# Editing a minibinder against a probable L-asparaginase

The target is the probable L-asparaginase (ansA) of Deinococcus radiodurans.

Target sequence: MPASLPRLALIHTGGTIASRPSPDGRGLTPQTPPALPGLEGVQVSEHQPFNLPSPHVTPAHMQQLAHLIEQLAGGHDAVVVTHGTDTLEETAFFLHLCLPAGLPVVLTGSMRHAEEVSWDGPGNLLDAAQVALCPQTAGRGPLVVFGGDIFDARTVTKVHTSAVDAFGGYPGPIGRIDRTAAGPQVHYFARPEPRPTFRPVTLERRVEILYAYAGWQGEGYAGALERADGLVIAALGTGNLPPELLPLIAATDKPVVLATRTHAGPILPVYGYAGGGATLVEAGAIPASFLNAHKARLLLLVLLNLGASREDIRRVFTQGVF

Starting binder sequence: SKVTIELRVDSPEEARKILWEILYLAMKYGAEVTFYIRNGKVTFYIEVNDPEEAERIAEEIKKLAEELGLKVEVEVREKE

Modelled complex:
């Protein structure tokens, strides 16, 4: 058999890209998966492990998807995943943690549905397929492609509720795809980085997120800590909390990870007042580096399910081993 | 062409003592690492493209395990 044609696995999971207005007018419902626009010279297989709006996707669904991608790896050169946009960045990051970097995996979705005049589904899907098949994509791990931008799974986030260009993040895209008279051109601004692959057998551990605000005195902390094996706190600024949290964090051996409620920037534990980031880290809190709260939660979840100690968890987060 | 170093550790508790060092070593050599917990034991798989690098990594792992007081099994296999 000649080995001439690239083999692409297209995996549908749902979202607006796979939704239509219901015939009864009650809003969008999951429907037929989108068709891949004409992509000449590529063998496409299609798969649908689930068809869910992204708010219904769980880490168990993400693990199911990871297993399917691994099953497909031997028979394909690349994978494209369609996904709803509300949790797309979480699925992307989970796959980044749990899949080896060799097989290109590109996630995308749409902000508009197929019956809208300017719907973005076909363009995003074609861009994702072309990026996934680009030789320069190999070894980069899972990526998000949206609106012509290529994003690292660690940093990408949805930054607007309704704009067609809804995806961004700090520090921004790592590449672009542009269409030219000579065809699509893919450009990367960063080199691929080596990274570990984590393989939890189960996801039975529990990680909860708490959100800090002005005047918070630790309401909900004790109950969350009792129920959870670890916590993430979306803290203030560079990783600061009200003073009441300091003794609470000092009193537990369970991992407590500090992310920020701030739009962008890493945790910088430099403030020495009671509840300042330096005091929290001294008391045992773990800075999330640049991960936002919900990505920090996924990393912590994966590490806990692998039996990692608090010190191992600290090393992974603080040294960027992900 | 790939060579796999298989590191077997007797418990998740012992695996925790070496986990970060294995992950850091993987970054140093650009190696892929996976690990599983099965029947209370932990197995790490470290994949590289070069048999000489695999031997160096295996020796570094044995040294790390000895320094940490861990009883481990290390095996190097060529992937077909």
């Amino acid at each position: 058999m000649p080995a001439s044609l690239p083999r692409l696995a297209l995996i549908h999971t749902g979202g607006t890209i796979a939704s239509r207005p219901s015939p009864d007018g009650r809003g969008l419902t999951p429907q037929t998966p989108p068709a891949l626009p004409g992509l000449e010279g590529v063998q496409v297989s299609e798969h649908q492990p689930f068809n869910l709006p992204s708010p219904h996707v769980t880490p168990a669904h993400m693990q199911q998807l990871a297993h399917l991608i691994e099953q497909l790896a031997g028979g394909h050169d690349a994978v494209v995943v369609t996904h709803g946009t509300d949790t797309l960045e979480e699925t992307a990051f989970f796959l980044h943690l749990c899949l080896p970097a060799g097989l290109p995996v590109v996630l995308t979705g749409s902000m508009r549905h197929a019956e809208e005049v300017s719907w973005d589904g076909p363009g995003n899907l074609l861009d994702a397929a072309q990026v996934a098949l680009c030789p320069q994509t190999a070894g980069r791990g899972p990526l998000v492609v949206f609106g012509g931008d290529i994003f690292d799974a660690r940093t990408v986030t949805k930054v607007h509720t309704s704009a067609v260009d809804a995806f961004g993040g700090y520090p921004g895209p790592i590449g672009r795809i542009d269409r030219t008279a000579a065809g699509p051109q893919v450009h990367y601004f960063a080199r691929p980085e080596p990274r570990p692959t984590f393989r939890p057998v189960t996801l039975e551990r529990r990680v909860e997120i708490l959100y800090a605000y002005a005047g918070w005195q630790g309401e909900g902390y004790a109950g969350a800590l009792e129920r959870a094996d670890g916590l993430v706190i979306a803290a203030l600024g560079t990783g600061n909390l009200p003073p009441e949290l300091l003794p609470l964090i000092a009193a537990t051996d369970k991992p407590v990870v500090l992310a920020t409620r701030t739009h962008a920037g890493p945790i910088l534990p430099v403030y020495g007042y009671a509840g300042g980031g330096a005091t929290l880290v001294e008391a045992g809190a773990i800075p999330a580096s640049f991960l936002n709260a919900h990505k920090a939660r996924l990393l912590l979840l994966v590490l806990l399910n692998l039996g990692a100690s608090r010190e191992d968890i600290r090393r992974v987060f603080t040294q960027g081993v992900f | 062409s790939k060579v796999t170093i298989e590191l077997r550790v007797d418990s998740p508790e012992e695996a925790r003592k070496i986990l970060w060092e294995i992950l850091y070593l993987a970054m140093k050599y650009g190696a892929e690492v996976t690990f599983y917990i099965r029947n209370g034991k932990v197995t790490f798989y470290i994949e590289v493209n070069d048999p000489e690098e695999a031997e160096r990594i295996a020796e570094e792992i044995k040294k790390l395990a000895e320094e940490l007081g861990l009883k481990v099994e290390v095996e190097v296999r060529e992937k077909e």

All structures and binding effects described here are computed, not measured.

1. The first step is p.Thr34Glu/p.Tyr45Thr, which puts an acid on the binder's second strand and removes an aromatic ring from its third. Neither old residue has an assignable partner, because the starting design cannot be placed reliably on the target. The predicted effect is nil. The edited binder is just as hard to place, so these edits alone appear unable to establish an interface. The starting design remains the current lead.

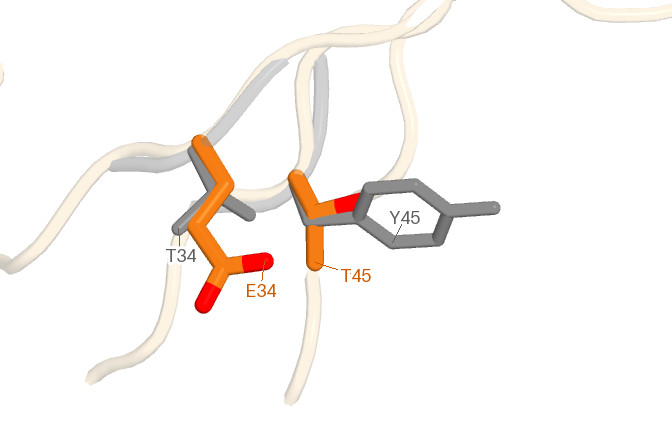
The p.Thr34Glu/p.Tyr45Thr sites, with the old binder laid onto the new pose, old side chains in gray and new ones in orange; target residues, blue in close-ups, are too distant to appear. The close-ups each come from a single predicted structure, whose polar contacts are dashed; the text follows the consensus of the predictions, so the two can differ.

2. The same pair returns with an edit in the binder's first helix, as p.Met27Trp/p.Thr34Glu/p.Tyr45Thr. Like the other two residues, Met27 has no defined target contact. The variant is expected to be as poor a binder as the start. Exchanging a flexible thioether for a broad indole ring yields no dependable binding mode in this setting, and the edits are dropped.

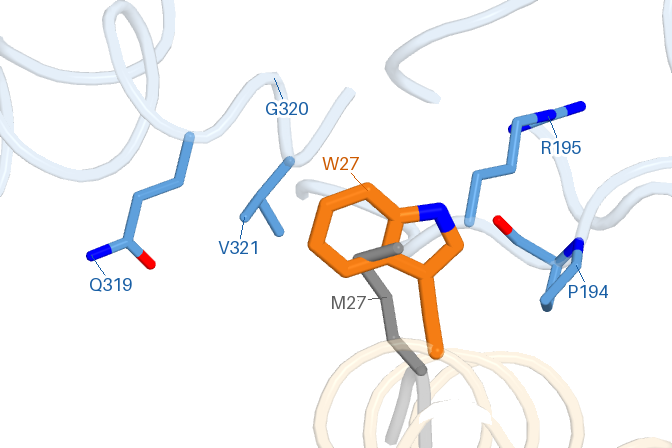
The p.Met27Trp edit with target residues Pro194, Arg195, Gln319, Gly320 and Val321.

3. In p.Thr34Glu/p.Tyr36Trp/p.Tyr45Thr, the pair is joined by a larger ring on the second strand, where Tyr36 also lacks an identifiable partner. The prediction stays equally poor. With the binder's position still uncertain, no contact can be trusted to explain the result, and the starting design is kept.

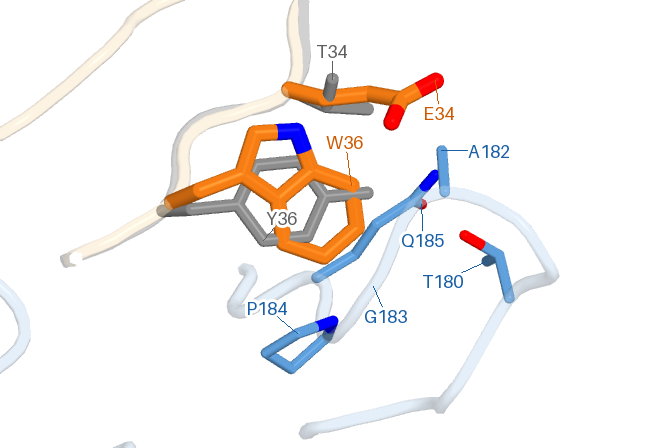
The p.Thr34Glu/p.Tyr36Trp sites, with the old binder laid onto the new pose, and target residues Thr180, Ala182, Gly183, Pro184 and Gln185.

4. This step combines the strand pair with three edits in the first helix: p.Leu23Ile/p.Tyr24Phe/p.Met27Tyr/p.Thr34Glu/p.Tyr45Thr. None of the old residues has a settled place against the target. The modelled interface improves greatly, and the variant becomes the current lead. Binder Ile23 rests on target Pro196, while binder Phe24 lies against target Arg315, Val316 and Val321. Binder Tyr27 meets target Val321 and hydrogen-bonds to the backbone of target Gln319. On the strands, Glu34 forms a salt bridge with target Arg199, and Thr45 makes no lasting contact. The helix probably now fits a largely nonpolar patch of proline and valine. Since the strand pair achieves nothing alone, something among the helix edits is needed, although their individual shares cannot be separated.

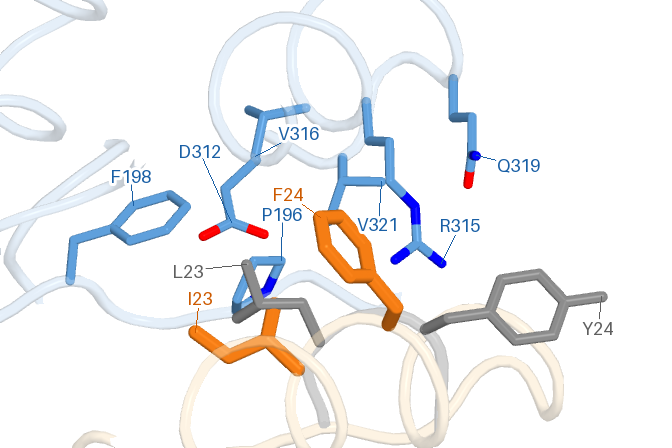
The p.Leu23Ile/p.Tyr24Phe edits among target residues including Pro196, Phe198, Arg315, Val316 and Val321.

5. The edit p.Glu47Arg reverses a charge on the third strand, where Glu47 has no persistent contact with the target. It is predicted to be harmless, with no gain. Arg47 finds no partner either, which suggests that charge matters little at this position outside the interface. The current lead keeps its glutamate.

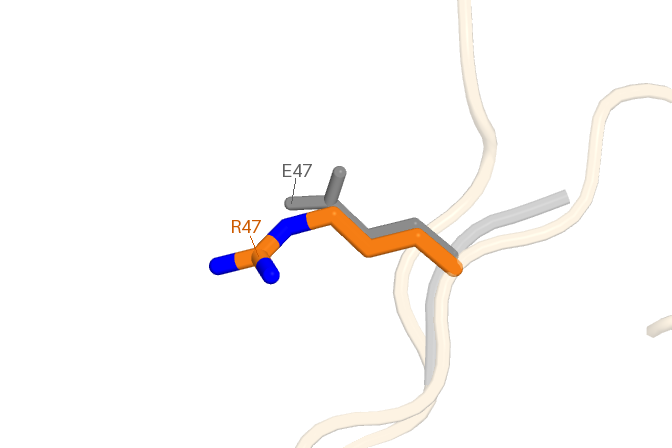
The p.Glu47Arg edit, with no target residue near enough to be drawn.

6. Three helix positions change together in p.Ile23Tyr/p.Phe24Leu/p.Tyr27Trp. In the current lead, Ile23 touches target Pro196, Phe24 covers target Arg315, Val316 and Val321, and Tyr27 engages target Gln319 and Val321. The predicted effect is strongly negative, and the edits are discarded. The binder no longer docks with any certainty. Tyrosine may be too bulky at position 23, or leucine may cover too little of the surface under the former phenyl ring, but this step cannot assign blame to any one edit.

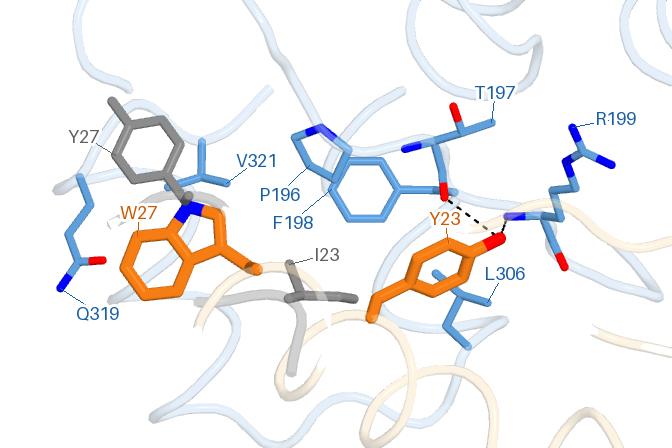
The p.Ile23Tyr/p.Tyr27Trp edits with target residues including Pro196, Phe198, Leu306, Gln319 and Val321.

7. Next, p.Ile23Phe/p.Phe35Val adds a ring to the helix and takes one from the second strand. Binder Ile23 sits on target Pro196, and binder Phe35 only grazes target Thr197, Arg199 and Leu306. This variant is expected to be a much weaker binder and is not kept. Its placement on the target becomes unreliable. Both variants with an aromatic residue at position 23 behave this way, consistent with limited room beside target Pro196. Each carries other edits, however, and here the loss of Phe35 could also undermine the binder's own packing.

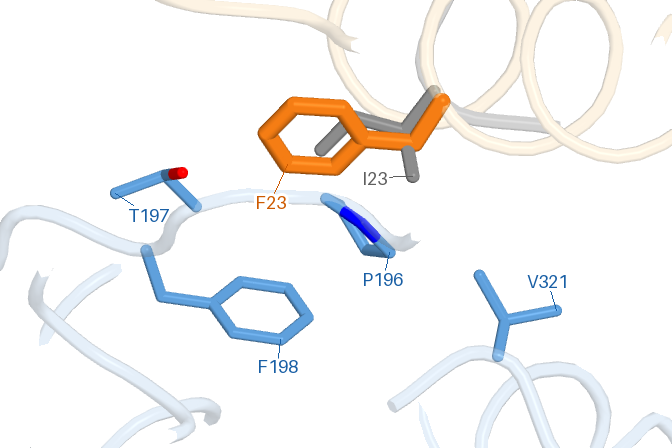
The p.Ile23Phe edit with target residues Pro196, Thr197, Phe198 and Val321.

8. Two amide side chains enter with p.Gly30Asn/p.Glu34Gln. Gly30, in a binder loop, makes only glancing contact with target Pro194, and Glu34 holds the salt bridge to target Arg199. The pair is predicted to be helpful and passes into the current lead. Asn30 now lies against target Pro194, while Gln34 keeps hold of target Arg199 through a hydrogen bond. The gain may come from fuller contact at the loop, from the lower cost of stripping water from a neutral amide than from a carboxylate, or from both.

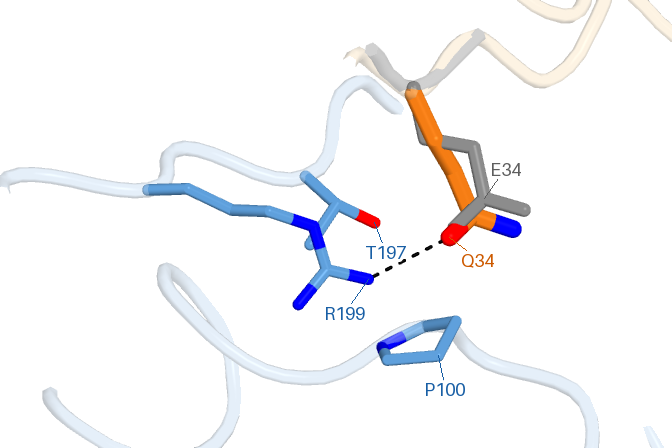
The p.Glu34Gln edit with target residues Pro100, Thr197 and Arg199.

9. The step p.Tyr27Trp/p.Gln34Glu enlarges a helix ring and restores the strand's acid. Beforehand, binder Tyr27 leans on target Gln319 and Val321 and hydrogen-bonds to the backbone of the former, while binder Gln34 hydrogen-bonds to target Arg199. The predicted effect is about neutral, so the current lead stands. Trp27 gives up the backbone bond and spreads over target Pro196, Gly320 and Val321, and Glu34 regains the salt bridge. Either both exchanges matter little, or their effects cancel.

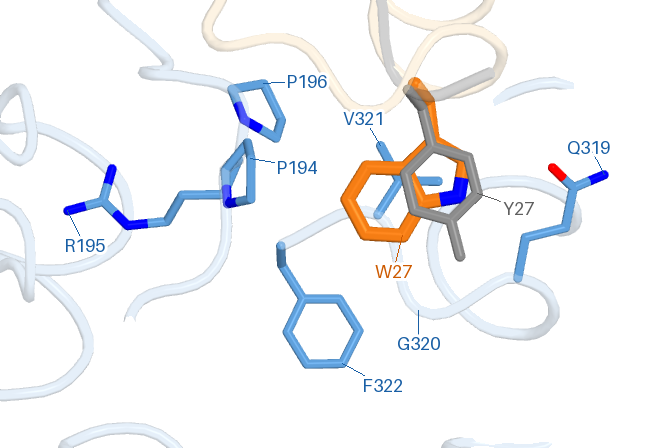
The p.Tyr27Trp edit with target segments Pro194 to Pro196 and Gln319 to Phe322.

10. With p.Leu19Glu, a carboxylate replaces a hydrocarbon side chain in the first helix that just brushes target Leu306. The modelled interface deteriorates sharply, and the leucine stays. No reliable binding mode survives the edit. So light a contact hardly explains so large a loss. Plausibly, the charge is poorly tolerated beside a nonpolar surface, or Leu19 helps to hold the binder's helix in place.

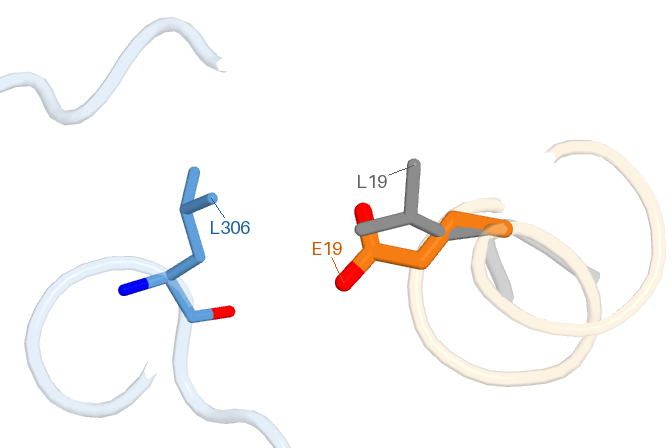
The p.Leu19Glu edit beside target Leu306.

11. Now p.Tyr27Trp is made alone, replacing the tyrosine that touches target Gln319 and Val321 and bonds to the Gln319 backbone. The result is expected to be a stronger binder and becomes the current lead. The indole again covers target Pro196, Gly320 and Val321, and spanning these two loop segments seems to be worth more than the lost hydrogen bond. This variant differs from that of step 9 only at binder position 34, so the comparison favors glutamine over glutamate there, despite the salt bridge. Trp27 is also present in the poor variants of steps 2 and 6, so its benefit apparently depends on suitable neighbors.

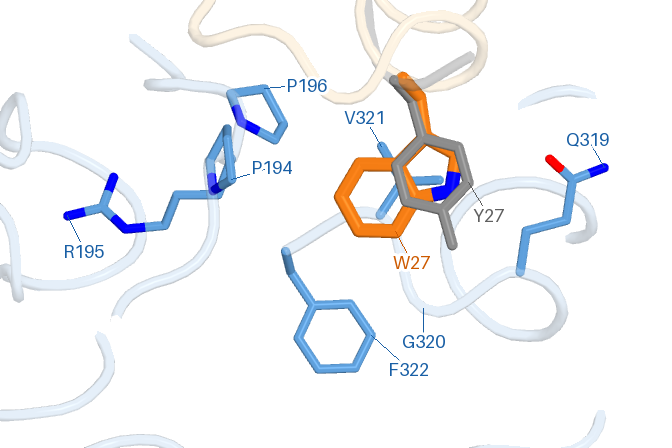
The p.Tyr27Trp edit with target residues including Pro196, Gln319, Gly320 and Val321.

12. The edits p.Arg8Lys/p.Thr45Trp/p.Glu47Arg fall on the first and third strands, at positions with no stable target contact. Together they are predicted to be harmless but of no benefit, and they are not adopted. None of the new side chains engages the target steadily. Elsewhere, binder Gln34 gains contact with target Pro100 and binder Tyr36 hydrogen-bonds to target Arg199, while binder Glu32 loses touch with target Pro194. These indirect shifts may offset one another.

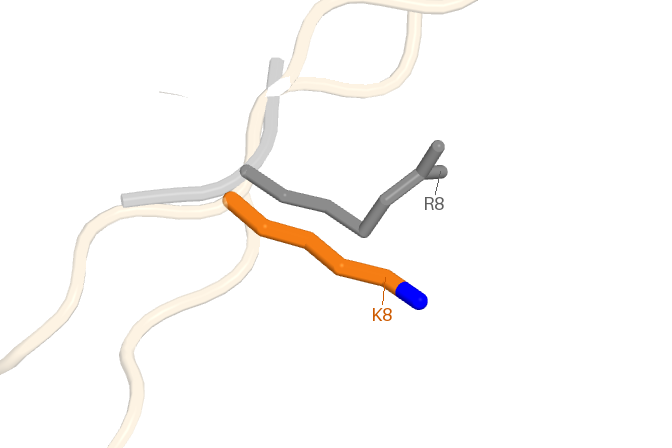
The p.Arg8Lys edit, with no target residue within drawing distance.

13. On the second strand, p.Glu32Phe substitutes a phenyl ring for the acidic side chain that rests against target Pro194. The edit is predicted to be very harmful, and the current lead is unchanged. The binder loses its defined position on the target. Aromatic rings often stack well on proline, but this site may lack the room, or may need a flexible side chain with a polar tip. The old contact alone does not settle the cause.

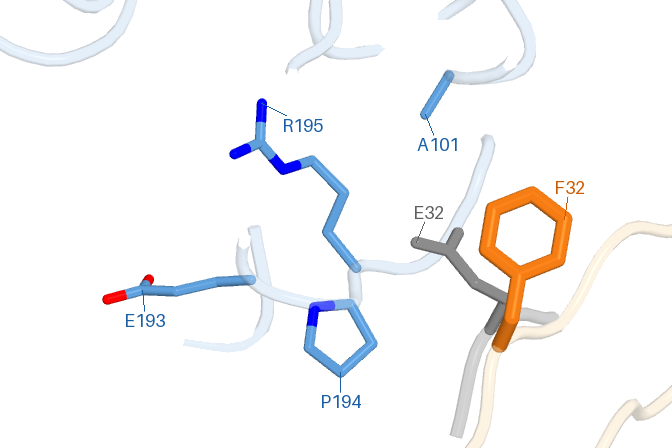
The p.Glu32Phe edit with target residues Ala101, Glu193, Pro194 and Arg195.

14. In p.Leu7Phe/p.Arg8Lys/p.Glu73Thr, two residues of the first strand and one in a loop are replaced, none of them in regular contact with the target. The predicted effect is slightly positive, and all three edits are kept. The new residues also have no steady target partners, so contacts do not explain the small gain. A subtle effect on the binder's own fold is possible.

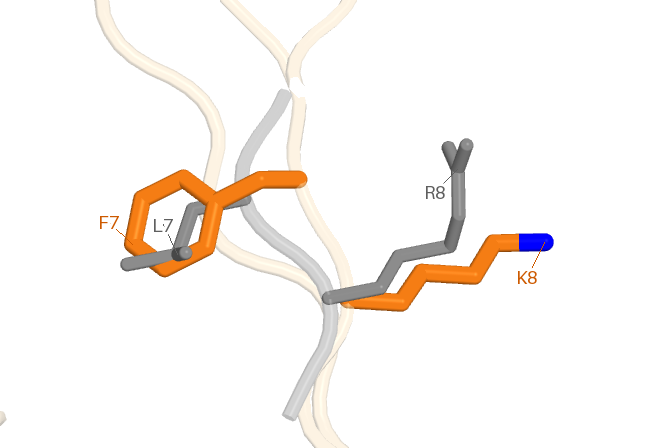
The p.Leu7Phe/p.Arg8Lys edits, with no target residue close enough to be shown.

The design from step 14 is the best overall. It is expected to be a far stronger binder than the start, although its interface is modelled with only moderate confidence.

Final binder sequence: SKVTIEFKVDSPEEARKILWEIIFLAWKYNAEVQFYIRNGKVTFTIEVNDPEEAERIAEEIKKLAEELGLKVTVEVREKE

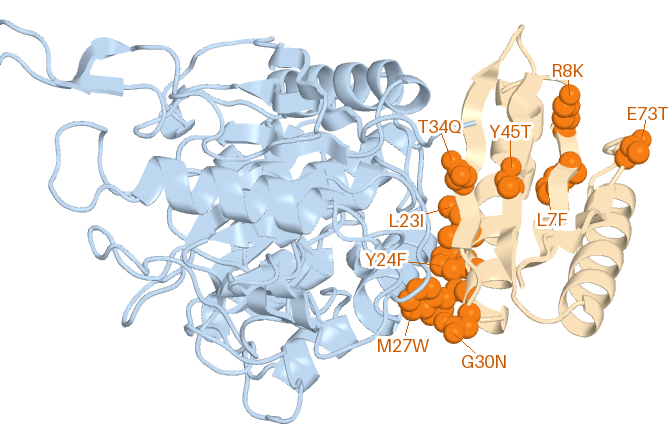
The whole final complex, with the target in pale blue, the binder in pale orange and side chains that differ from the start as orange spheres.

For this target, the predictions favor a binder with a nonpolar helix face beside a strand that offers hydrogen bonds. On the helix, Trp20, which is never varied, lies against target Phe198, Leu303, Leu306, Ala308 and Asp312. Position 23 suits a compact, branched side chain such as isoleucine against target Pro196 and Phe198. A phenyl ring at position 24 covers target Asp312, Arg315, Val316 and Val321. At position 27, tryptophan is preferred to tyrosine and reaches from target Pro196 to Gly320 and Val321.

Along the binder's second strand, Val33 touches target Pro196 and pairs backbone to backbone with target Thr197. Binder Phe35 uses its backbone to hydrogen-bond to target Arg199, and also rests on that arginine and target Leu306. A neutral amide at position 34 is favored over an acid as the partner of target Arg199, and the binder's polar Asn30 and Glu32 lie against target Pro194.

The predictions argue against an acid at binder position 19 and a phenyl ring at position 32. They also caution against aromatic residues at 23 and smaller aliphatic ones at 24 or 35, though that evidence comes only from combined edits. Edits away from the contact surface make little predicted difference, so the priority is to preserve the nonpolar helix face together with the strand's hydrogen bonds.